User: A lysine on a helix of human tyrosine-protein phosphatase non-receptor type 20 (PTPN20) lies against this nanobody's CDR3 loop. How do the proteins meet around it?

Target: IMQEFMALELKNLPGEFNSGNQPSNREKNRYRDILPYDSTRVPLGKSKDYINASYIRIVNCGEEYFYIATQGPLLSTIDDFWQMVLENNSNVIAMITREIEGGIIKCYHYWPISLKKPLELKHFRVFLENYQILQYFIIRMFQVVEKSTGTSHSVKQLQFTKWPDHGTPASADSFIKYIRYARKSHLTGPMVVHCSAGIGRTGVFLCVDVVFCAIVKNCSFNIMDIVAQMREQRSGMVQTKEQYHFCYDIVLEV

Starting nanobody: QVQLQESGGGLVQPGGSLRLSCAASGFTFSSYRMSWVRQAPGEGREWVSGISSSGGSTDYADSVKGRFTIARDNVKNTLYLLMDSLKSDDTAVYYCAKEGSWTLDSLPYYFDSWGQGTQVTVSS

Model: That is target Lys184, with each chain numbered sequentially rather than by antibody convention. CDR3 covers its helix, and binder Leu104 reaches a hydrophobic patch formed by target Phe212, Ile215 and Val254. Framework residues Arg45 and Trp47 pair backbone to backbone with a target strand at Tyr131 and Ile133. All structures and shifts in binding described here are predicted, not measured.

User: Does D105V+P108G damage the interface?

Model: Yes, predicted binding suffers badly. In the starting CDR3, Asp105 touches target Val216 and makes a backbone hydrogen bond with Lys184, while Pro108 rests against target Arg180 and Tyr181. The variant has no reliable placement. Trading rigid proline for flexible glycine may loosen the loop, but neither change is isolated. The starting design remains the current lead.

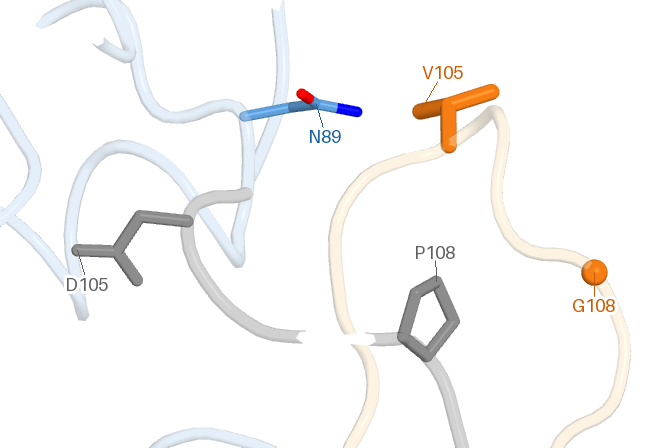
P108G+D105V near target Asn89, with the old binder overlaid on the new pose, old side chains gray, new ones orange and target residues blue. These views use one predicted model apiece and draw its polar contacts as dashes; the discussion ignores those that don't recur across predictions.

User: How would G100T+Y109D change the interaction?

Model: It is predicted to strengthen it, making this variant the current lead. Neither CDR3 position had a steady target contact, and Thr100 still has none, but Asp109 forms a salt bridge with target Lys184. That lysine also trades its backbone hydrogen bond with binder Asp105 for bonds with Leu107 and Pro108. Charge pairing is a plausible explanation, though the changes arrive together.

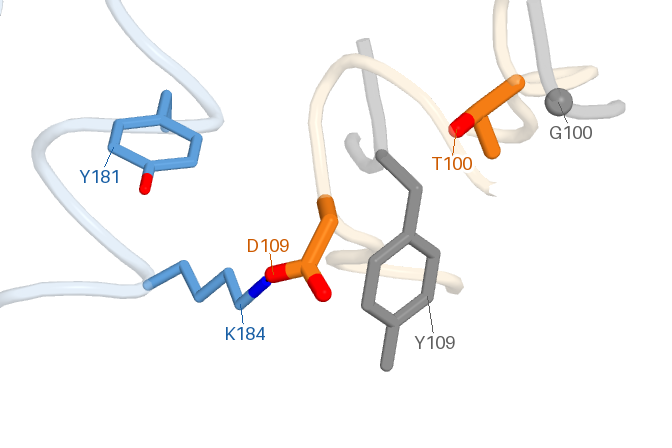
G100T+Y109D with target Tyr181 and Lys184.

User: Does R33A+D105V show enhanced affinity over the current lead?

Model: No, predicted affinity is greatly diminished, so the lead stays. There, Arg33 in CDR1 hydrogen-bonds to target Gln135, and binder Asp105 touches target Val216. The variant cannot be positioned with confidence. Losing the arginine's bond may matter, and D105V again accompanies a large loss, but their effects cannot be separated.

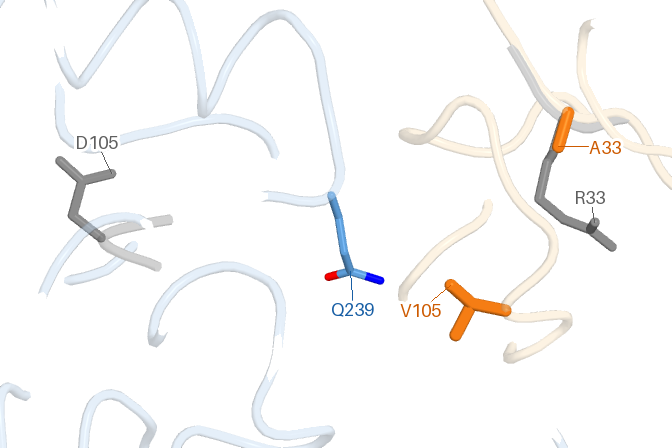
R33A+D105V near target Gln239, with the old binder overlaid on the new pose.

User: Would T100G+S101P+D105Y harm the interface?

Model: No, binding is expected to hold about level, and the lead is unchanged. CDR3 positions 100 and 101 make no lasting target contact before or after, and Tyr105 lies against target Val216 as aspartate did. Binder Leu107 and Pro108 pick up contacts with target Tyr181, without evident benefit.

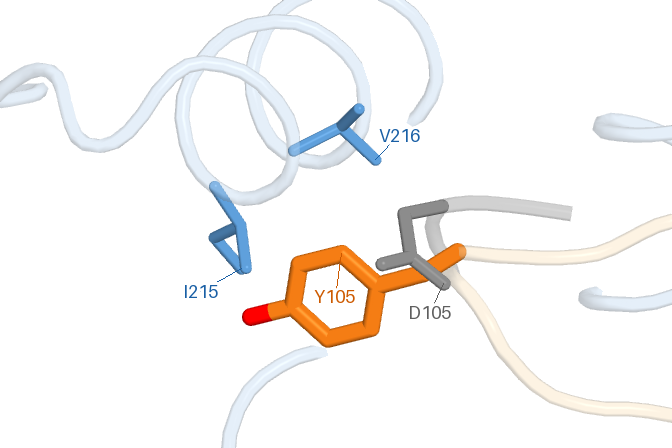
D105Y with target Ile215 and Val216.

User: What would T103Q+L104M+L107E do to the interaction?

Model: It is predicted to weaken it, so the lead stands. Within CDR3, position 103 stays out of steady contact. Met104 keeps the hydrophobic patch and Glu107 keeps target Lys184, but both lose the leucines' packing against target Arg180. Binder Arg33 and Trp102 also release target Gln135 and Lys177, respectively. The leucines may better suit the nonpolar stretch of Arg180's side chain, though no single change can be blamed.

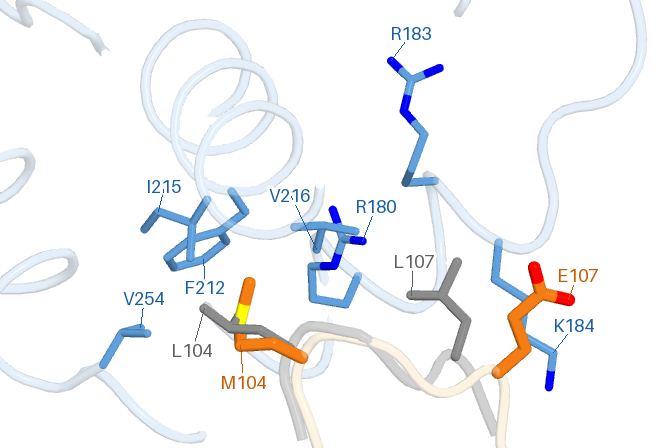
L104M+L107E with target Arg180, Lys184, Phe212, Ile215, Val216 and Val254.

User: Does T100G+D105Y+L107F improve affinity over the current lead?

Model: Yes, predicted affinity rises slightly, and this becomes the current lead. Phe107 keeps leucine's contacts with target Arg180 and Lys184 and adds Tyr181. Binder Tyr105 still meets target Val216, while position 100 remains uninvolved. The aromatic rings may offer more nonpolar surface, but the gain belongs to the combination.

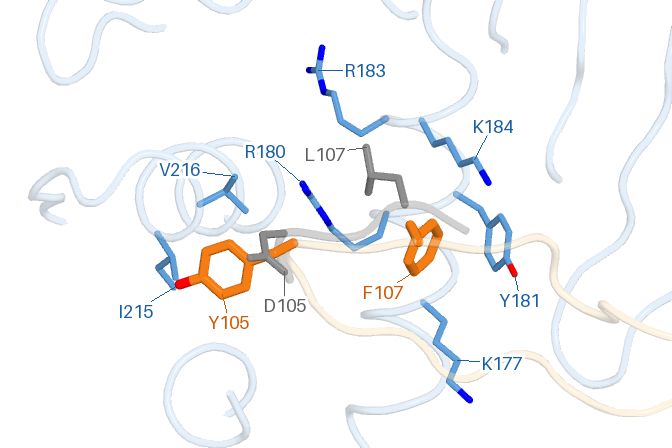
L107F+D105Y with target Arg180, Tyr181, Lys184, Ile215 and Val216.

User: Can you tell me whether S101R+S106D+F107L damages the interface?

Model: Modelled binding holds about steady, and the lead is kept. CDR3 positions 101 and 106 gain charges but still have no stable target partner. Leu107 makes the same contacts as phenylalanine with target Arg180, Tyr181 and Lys184, suggesting that a ring is unnecessary there.

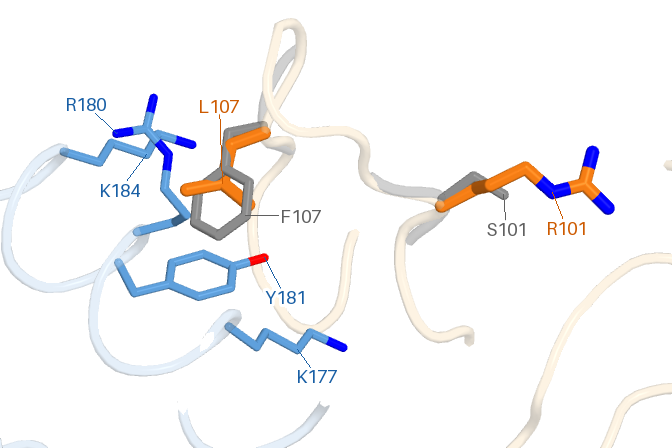
F107L+S101R with target Lys177, Arg180, Tyr181 and Lys184.

User: How would R33V+W102D+F107E affect the interaction?

Model: It would weaken it severely, according to the prediction, leaving the lead in place. In the lead, Arg33 bonds to target Gln135, CDR3's Trp102 covers target Ile176 and Lys177, and Phe107 lies farther along that helix. No dependable arrangement emerges for the variant. Replacing large rings with carboxylates plausibly costs packing, even beside positive residues, and valine cannot supply arginine's hydrogen bond. Each change's share is unknown.

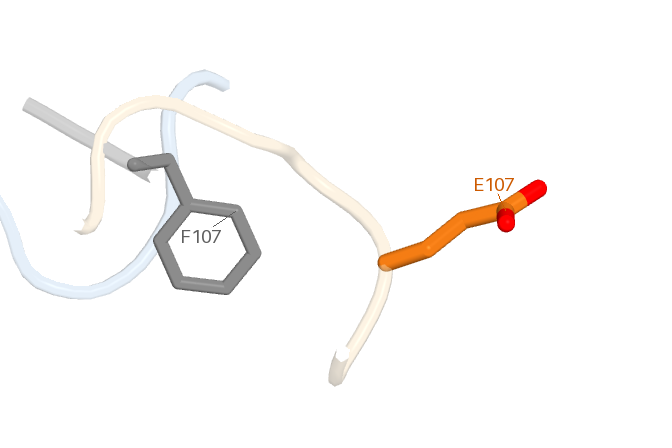
F107E with the old binder overlaid on the new pose and no target residue close enough to draw.

User: Does S101R+S106D+F107L+D109E show enhanced affinity over the current lead?

Model: Yes, computed affinity is slightly enhanced, and all these changes carry forward. Arg101 and Asp106 make no steady target contact, Leu107 preserves phenylalanine's contacts, and Glu109 retains the salt bridge to target Lys184. Only D109E separates this variant from S101R+S106D+F107L, so glutamate's longer reach may help a little here, although the contacts show no difference.

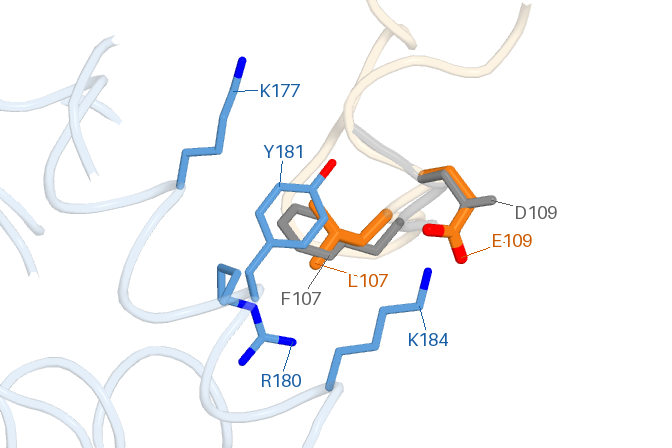
F107L+D109E with target Lys177, Arg180, Tyr181 and Lys184.

User: Does E109Y hurt the interface?

Model: Yes, predicted binding suffers slightly, so the lead keeps Glu109. Tyrosine gives up the salt bridge to target Lys184 and makes a backbone hydrogen bond with Tyr181. Elsewhere, binder Arg45 gains contact with target Gln132, while binder Tyr110 loses target Lys177. This lone change suggests a modest benefit from a negative charge facing Lys184.

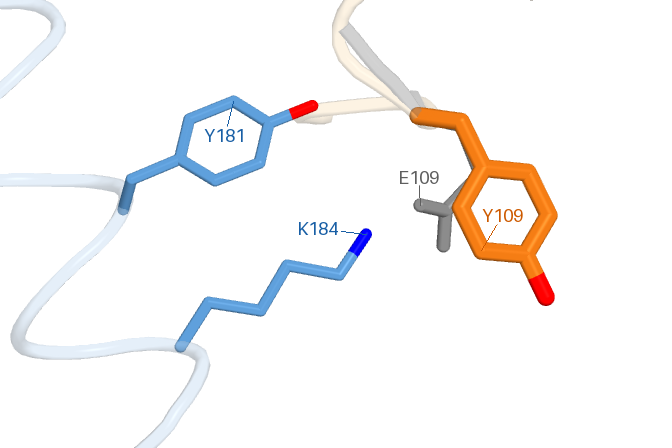
E109Y with target Tyr181 and Lys184.

User: How would G100A+E109D change the interaction?

Model: Little change is predicted, and the lead stays. Ala100, like glycine, has no steady target contact, and Asp109 preserves the salt bridge to target Lys184. The charge seems to matter more than side-chain length, so any advantage of glutamate is small or depends on its surroundings.

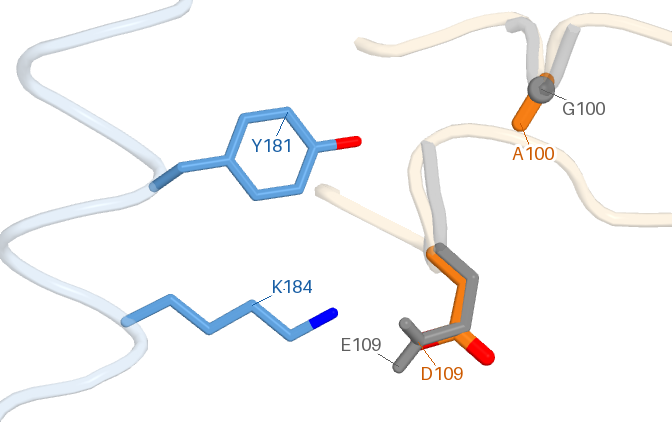
G100A+E109D with target Tyr181 and Lys184.

User: Is affinity higher with E109V+Y110E than in the current lead?

Model: No, it is predicted to be lower, and neither change is kept. Val109 only grazes target Lys184, with no salt bridge. CDR3's Tyr110 spans target Leu134, Phe137, Lys177 and Tyr181, whereas Glu110 retains only Leu134. Binder Pro108 gains contacts, but Arg33 loses its bond to target Gln135, and Leu104 and Leu107 lose contacts with target Arg180. Both the missing charge pair and the missing ring may contribute.

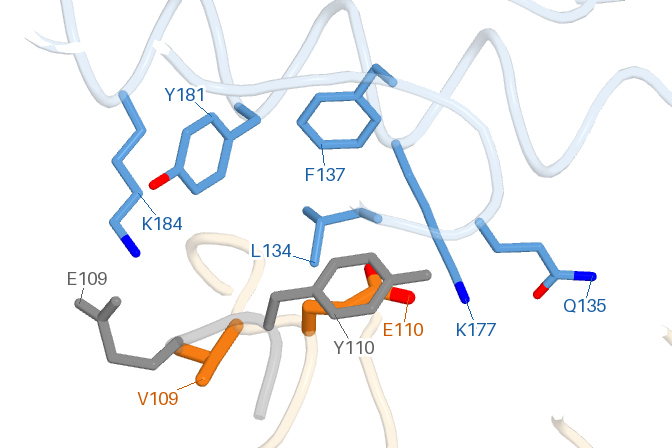
E109V+Y110E with target Leu134, Gln135, Phe137, Lys177, Tyr181 and Lys184.

User: Would R101S+Y105W+E109D damage the interface?

Model: No, binding is expected to stay about the same, and the lead remains. Position 101 still lacks a steady partner. Trp105 extends tyrosine's contact with target Val216 to Ile215, while Asp109 only brushes target Tyr181 and Lys184, without glutamate's salt bridge. Added packing might offset the lost pairing, or both effects might be small.

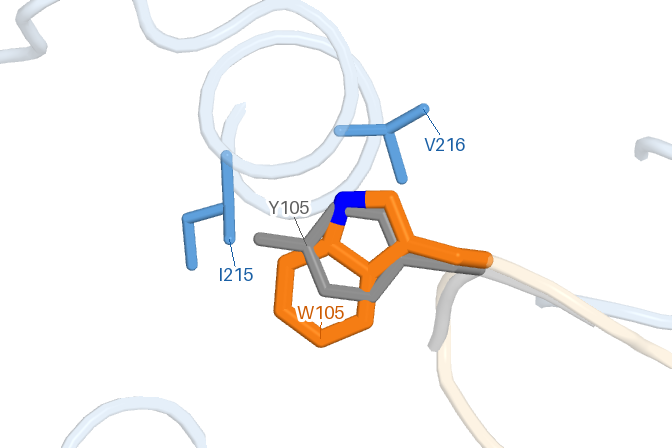
Y105W with target Ile215 and Val216.

User: Does G100A enhance affinity over the current lead?

Model: No, predicted affinity is comparable, so Gly100 stays. Neither residue steadily touches the target, and this part of CDR3 appears to accept an extra methyl group without gaining from it.

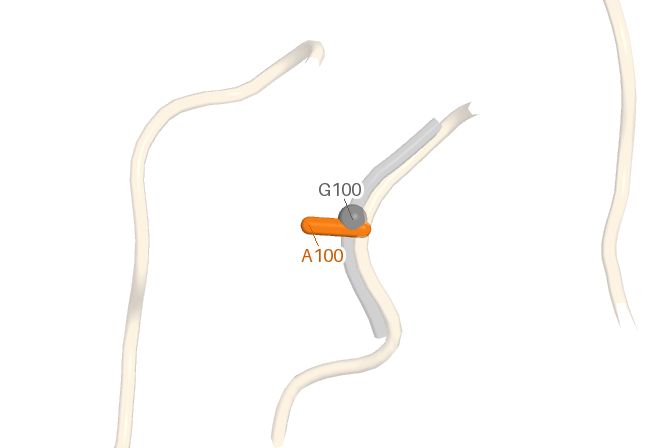
G100A, with no target residue close enough to draw.

User: Which design is best overall, and what does this target want from a binder?

Model: The best carries S101R+D105Y+S106D+Y109E relative to the start. Its predicted binding is far better, and its interface is modelled with confidence.

Final nanobody: QVQLQESGGGLVQPGGSLRLSCAASGFTFSSYRMSWVRQAPGEGREWVSGISSSGGSTDYADSVKGRFTIARDNVKNTLYLLMDSLKSDDTAVYYCAKEGRWTLYDLPEYFDSWGQGTQVTVSS

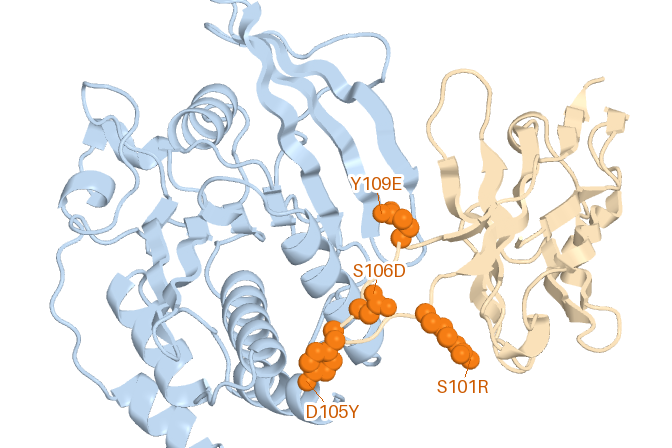
The whole final complex, with the target pale blue, the binder pale orange and side chains that differ from the start as orange spheres.

The predictions favor a binder whose framework pairs with the target strand through the backbones of Arg45 and Trp47, while Arg33 and Asp59 hydrogen-bond to target Gln135. In CDR3, they favor substantial nonpolar side chains: Trp102 against target Ile176 and Lys177, Leu104 in the hydrophobic patch, leucine or phenylalanine at 107 along the helix, and Tyr110 between target Leu134, Phe137 and Tyr181. An acid at binder position 109 suits target Lys184, and binder Glu99 similarly pairs with target Lys177, though no variant tests it.

Binder positions 100, 101 and 106 appear tolerant, and 105 accepts aspartate, tyrosine or tryptophan. The predictions disfavor variants that put acids at 102, 107 or 110, remove Arg33, or introduce Val105 or Gly108, although each of those warnings rests on changes made in combination.